The starting design is a 90-residue helical minibinder aimed at Ferredoxin-1, and it has no reliably predicted way of sitting on that target. All structures and outcomes here are computed, and none has been checked by experiment.

Target: MAFVVTDNCIKCKYTDCVEVCPVDCFYEGPNFLVIHPDECIDCALCEPECPAQAIFSEDEVPEDMQEFIQLNAELAEVWPNITEKKDPLPDAEDWDGVKGKLQHLER

Starting binder: SHKHLKILEELIDYLEEFVKNLPKDTRKELERLLSKHRNAIELMKKYSEERQKEIVLEMIEAIRIIFGDYTDDEALDKRILRFYERVENA

Folding the sequences together gives this model.
């Protein structure tokens, strides 16, 4: 069972999770991160490291965010791999905690 | 204590020496990955022994696949598999 990056990561992109992933299974878009579900080893190390609290085990993903499970799988096949922590997006603190950010996702 | 993590650490120690014989670009990438695995050992000390075993088995298999992609060394692959078996039987 894999971990999934969900809504609050959009427009924040803190990347603290990337630093602790032992298998480099994170992939990055312009304003979001995703986890490759087949590469993820279910170690849970990334979950507590996300300042936006956007990362859940697949079976714990909130009911209103279930679409992120498939979104992570799809984008991980097309987005580039990210292996080292980067600075958060410039306005991350303004967007942290804002709901319904899928409409702002940049592909 | 932490018998599964100690076996993984031994594998990481072995692989850190092995990669010194690889071309520069490959060595740098594998050293970075091994450093991440070593850091993960410290974070996993908070997990139960059963959970540690589960994750270590998956980590060794991931290491095996990654090193196979970079090195294509059958003797190395068999050595990594022996570490997997040690964790499995521990």
């Amino acid at each position: 069972m894999a971990f999934v990056v969900t809504d609050n990561c959009i427009k924040c992109k803190y990347t603290d999770c990337v630093e602790v992933c032992p298998v480099d299974c994170f992939y990055e878009g312009p304003n979001f991160l995703v986890i490759h579900p087949d590469e993820c080893i279910d170690c849970a190390l990334c979950e507590p490291e996300c300042p936006a609290q956007a990362i859940f085990s697949e079976d714990e993903v909130p009911e209103d965010m279930q679409e992120f499970i498939q979104l992570n799988a799809e984008l991980a096949e097309v987005w580039p791999n990210i292996t080292e922590k980067k600075d958060p997006l410039p306005d991350a603190e303004d967007w942290d905690g804002v709901k319904g950010k899928l409409q702002h996702l940049e592909r | 204590s932490h018998k599964h993590l100690k076996i993984l650490e031994e594998l990481i120690d072995y692989l850190e020496e092995f990669v010194k014989n690889l071309p520069k670009d490959t060595r740098k990438e594998l050293e970075r990955l091994l450093s991440k695995h070593r850091n993960a050992i410290e974070l996993m000390k908070k997990y139960s022994e059963e959970r540690q075993k589960e994750i270590v088995l998956e980590m060794i298999e991931a290491i095996r696949i990654i090193f196979g992609d970079y090195t294509d060394d059958e003797a190395l692959d068999k050595r990594i598999l022996r570490f997997y078996e040690r964790v499995e039987n521990a």

## Variant 1: K78->R

According to the prediction, K78->R binds much like the starting design. This substitution in the binder's fourth helix keeps the positive charge, and neither version settles into a clear pose. The start remains the reference.

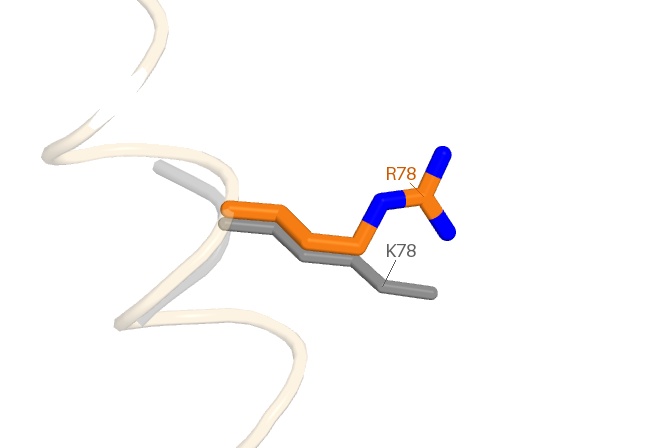
K78->R, with no target residue near enough to draw; close-ups show old side chains in gray, new ones in orange and target residues in blue. Only one of the repeated predictions is pictured each time, with dashes for its possible hydrogen bonds; a bond that most other predictions lack is treated as absent in the text.

## Variant 2: L43->I

The L43->I variant is predicted to bind less avidly than the start and is dropped. Isoleucine branches nearer the backbone and suits a helix somewhat less well, which may matter here in helix 2. With both poses uncertain, contacts offer no explanation.

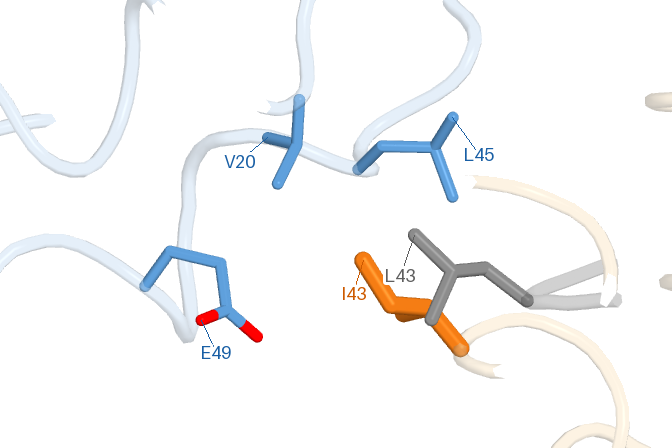
L43->I with target V20, L45 and E49.

## Variant 3: Y47->H

Per the model, Y47->H probably impairs recognition, so tyrosine stays. Histidine puts a smaller, more polar ring in the loop between binder helices 2 and 3, but again neither pose is dependable enough to interpret.

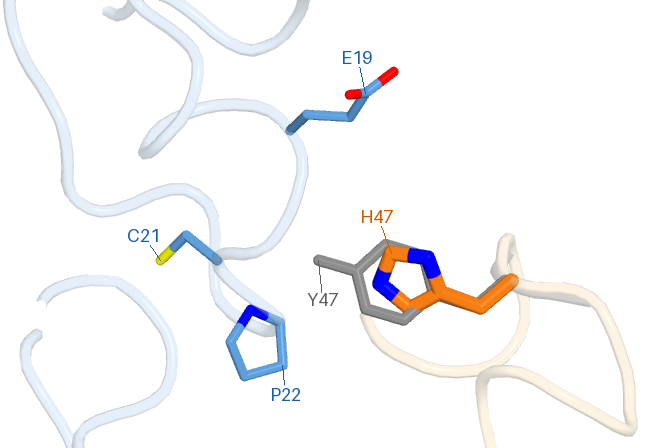
Y47->H with target E19, C21 and P22, the old binder laid onto the new pose.

## Variant 4: I55->V

Against the start, I55->V is predicted to make a better binder, and it becomes the best design so far. A credible pose now appears, with V55 in helix 3 resting against target C43. Trimming a methyl group may let the helix seat more closely while keeping the contact hydrophobic.

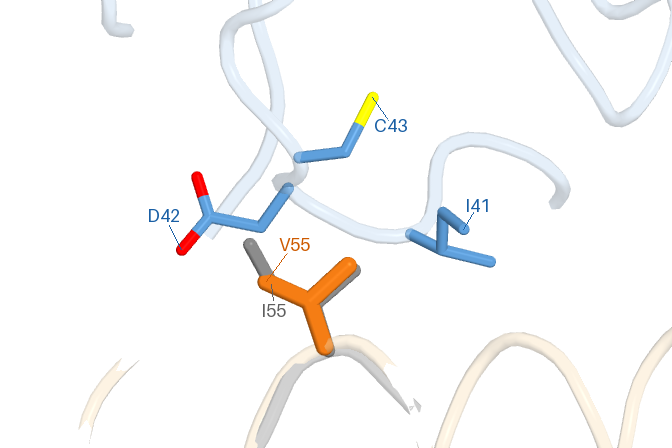
I55->V with target I41, D42 and C43.

## Variant 5: E58->D

Compared with the best design so far, E58->D produces equivalent predicted binding and is not adopted. In helix 3, E58 lies against target I41, whereas the shorter aspartate only grazes it. Loosening that contact apparently costs little when the acid group remains.

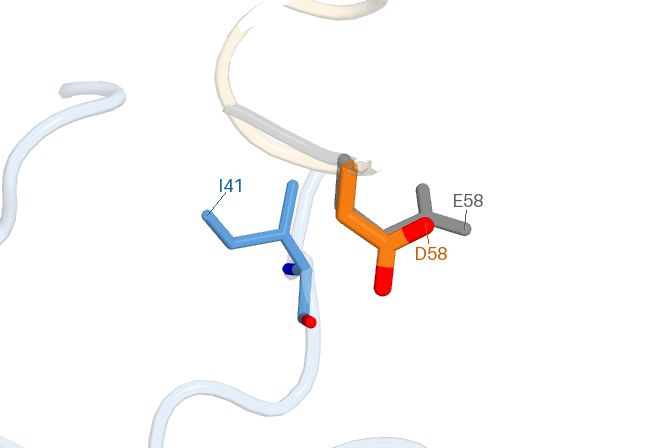
E58->D with target I41.

## Variant 6: N39->L

The prediction has N39->L binding better than the best design so far, and it joins V55. The asparagine in helix 2 has no lasting target contact, while leucine meets target V20, plausibly a better match for that nonpolar side chain. Binder R32 also comes to rest on target E84.

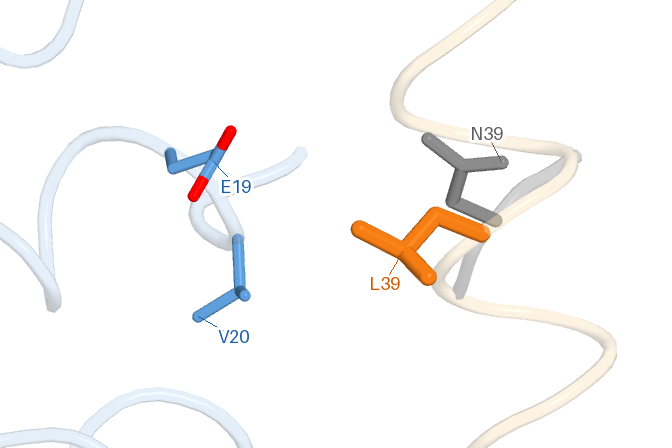
N39->L with target E19 and V20.

## Variant 7: R32->A

R32->A is expected to bind less avidly than the best design so far. From helix 2, arginine forms a salt bridge with target D24, hydrogen-bonds to the T83 backbone and lies along T83 and E84. Alanine loses all of this, suggesting that the acidic patch rewards a long, positive side chain. R32 stays.

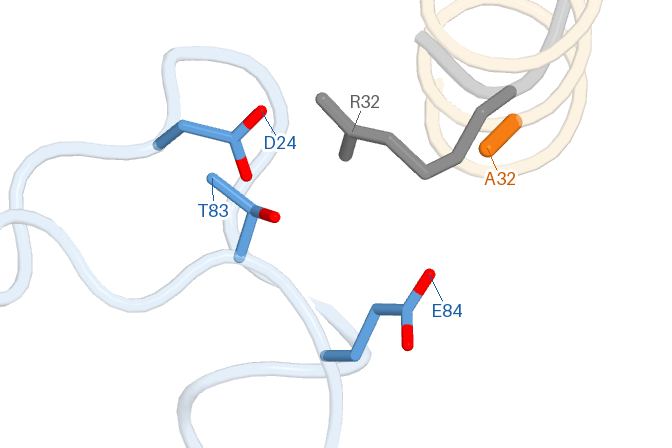
R32->A with target D24, T83 and E84.

## Variant 8: K78->R

Tried on the V55/L39 background, K78->R probably leaves recognition intact, per the model. Neither lysine nor arginine holds a contact with the target from helix 4, which fits the neutral result. Lysine is kept.

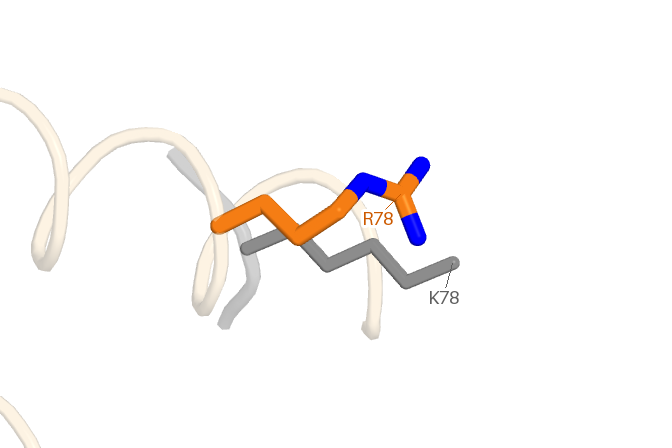
K78->R, with no target residue close enough to show.

## Variant 9: Y47->V

Y47->V is predicted to leave a far poorer binder than the best design so far and is discarded. The loop tyrosine hydrogen-bonds to the backbone of target C43, and with valine the whole pose becomes uncertain. Since histidine also fared worse, the position may need tyrosine's reach and hydroxyl together.

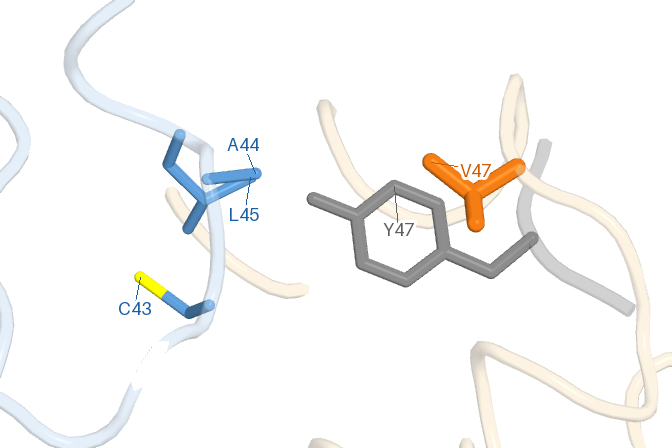
Y47->V with target C43, A44 and L45.

## Variant 10: I65->P

I65->P produces much tighter predicted binding than the best design so far and is carried forward. Neither residue at this helix 3 position keeps hold of the target, so contacts do not explain the gain. Proline tends to bend or end a helix and might reshape the binder, but that is a guess.

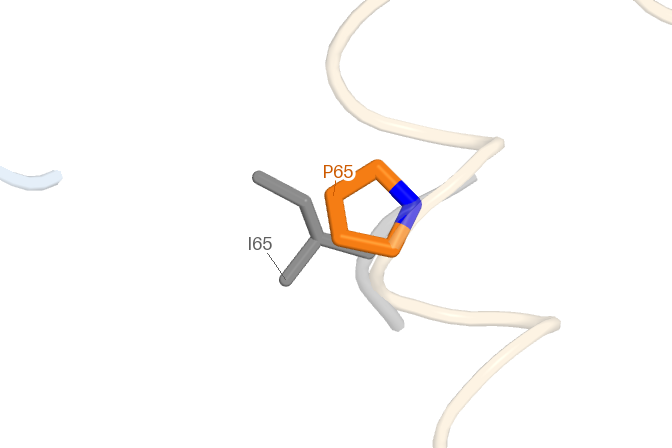
I65->P, with no target residue within drawing range.

## Variant 11: H37->Q

According to the prediction, H37->Q binds better than the best design so far and takes its place. Histidine in helix 2 sits against target P22. Glutamine keeps that contact and adds a hydrogen bond to the P22 backbone, perhaps because its flexible amide reaches a better angle.

Binder A40 also closes onto P22, and binder A62 onto target V23. The design improves even though R32 gives up its D24 salt bridge and its packing against T83.

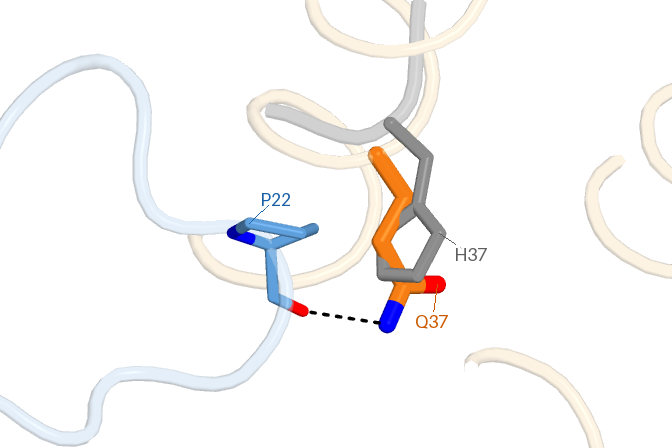
H37->Q with target P22.

## Variant 12: E58->F

The E58->F variant is predicted to bind less avidly than the best design so far and is set aside. Phenylalanine contacts target I41 just as glutamate does, but binder A62 loses target V23. The ring may shift helix 3, so a hydrophobic neighbor does not guarantee that a greasier residue helps.

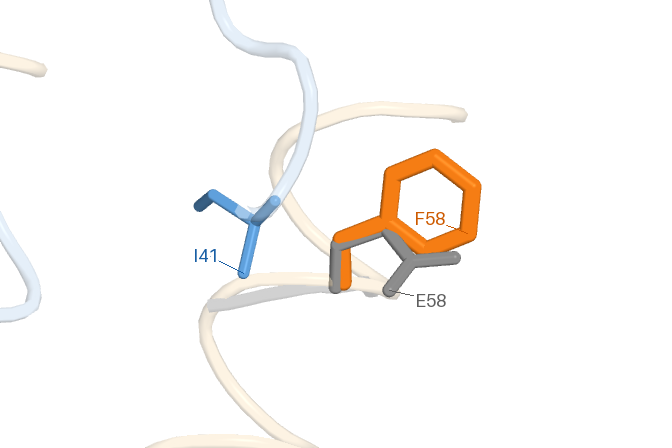
E58->F with target I41.

## Variant 13: Q37->I

Per the model, Q37->I probably impairs recognition, so glutamine stays. Isoleucine still touches target P22, but its side chain cannot hydrogen-bond to the backbone. Histidine lacked that bond too, which points to it as glutamine's advantage.

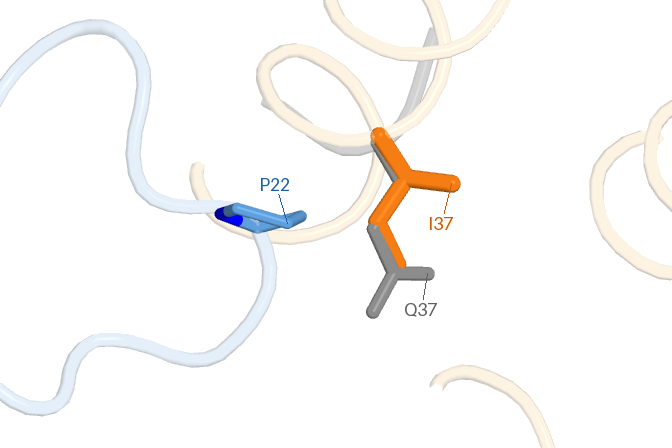
Q37->I with target P22.

## Variant 14: L33->D

Against the best design so far, L33->D is predicted to give a much poorer binder and is rejected. Leucine in helix 2 covers target V23, whereas aspartate puts a negative charge beside target D24. Lost packing and repulsion probably combine, and the damage spreads: binder Q37 loses its packing on P22, and binder M59 on I41.

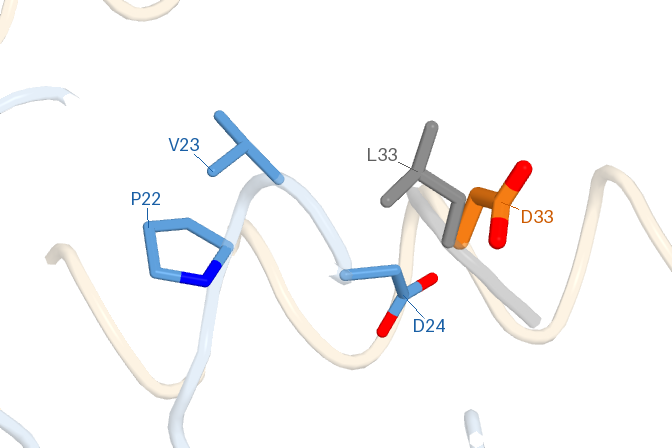
L33->D with target P22, V23 and D24.

## Variant 15: L33->V

L33->V produces looser predicted binding than the best design so far, so leucine stays. Valine misses target V23 and only brushes D24. Binder R32 trades its salt bridge with E84 for one with D24 and regains T83, while Q37 loses its packing on P22. Leucine's length seems to matter, and the milder loss than with aspartate fits the absence of repulsion.

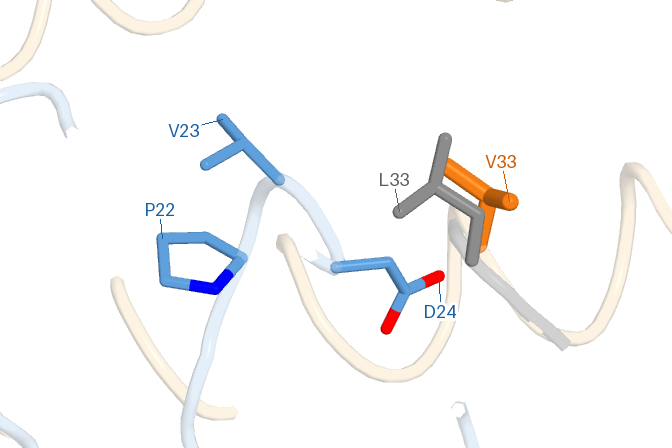
L33->V with target P22, V23 and D24.

## Variant 16: A40->L

The prediction has A40->L binding far worse than the best design so far, and it is dropped. Alanine in helix 2 fits against target P22, while with leucine no trustworthy pose remains. The helix probably approaches too closely here to accommodate the larger side chain.

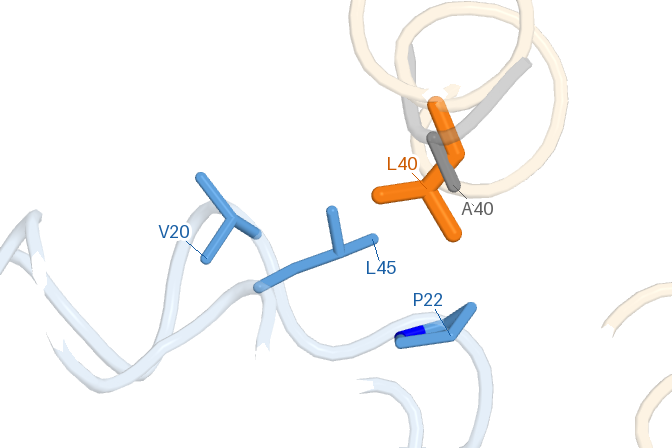
A40->L with target V20, P22 and L45, the variant laid onto the earlier design's pose.

## Variant 17: E58->T

E58->T is expected to bind less avidly than the best design so far, so glutamate stays. Threonine hardly reaches target I41, and binder A62 again loses V23. Aspartate was tolerated on an earlier background with similarly scant contact, so the acid group may matter more than the packing, though no charged partner is evident.

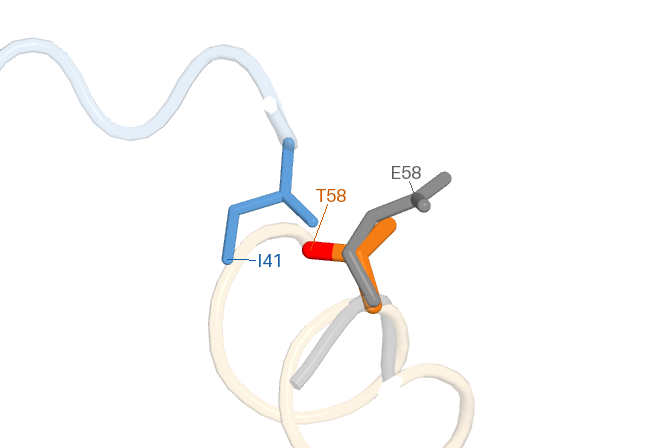
E58->T with target I41.

## What this target wants

The best design overall is variant 11, carrying H37->Q/N39->L/I55->V/I65->P. It has a confidently modelled interface and is predicted to bind far better than the start.

Final binder: SHKHLKILEELIDYLEEFVKNLPKDTRKELERLLSKQRLAIELMKKYSEERQKEVVLEMIEAIRPIFGDYTDDEALDKRILRFYERVENA

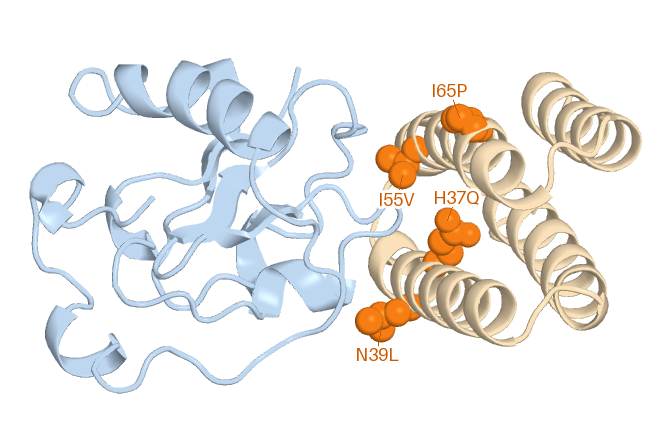
The final complex, with the target pale blue, the binder pale orange and side chains that differ from the start as orange spheres.

The predictions favor binder helices 2 and 3 fitted closely around the target's P22 and V23 loop. That means leucine at binder position 33 to reach V23, a small alanine at 40 against P22, and glutamine at 37 to bond with the P22 backbone. Binder M59 and A62 add nonpolar cover, though neither was varied.

Along the target's I41 to L45 stretch, they favor a compact valine at binder position 55, an acidic residue at 58 and tyrosine at 47 for the C43 backbone. Binder L43 and M44 lie against L45, and R51 bonds to the D42 backbone. The target's acidic patch suits long, positive side chains, with binder R32 pairing with E84 and the untested K36 with D24. Proline at 65 and leucine at 39 are also favored, although neither shows a steady target contact in the final model.

The predictions argue against negative charge beside target D24, bulk at binder position 40, shortening L33, swapping L43 for isoleucine, removing the charge at 32 or 58, and giving up the backbone hydrogen bonds made by Q37 and Y47.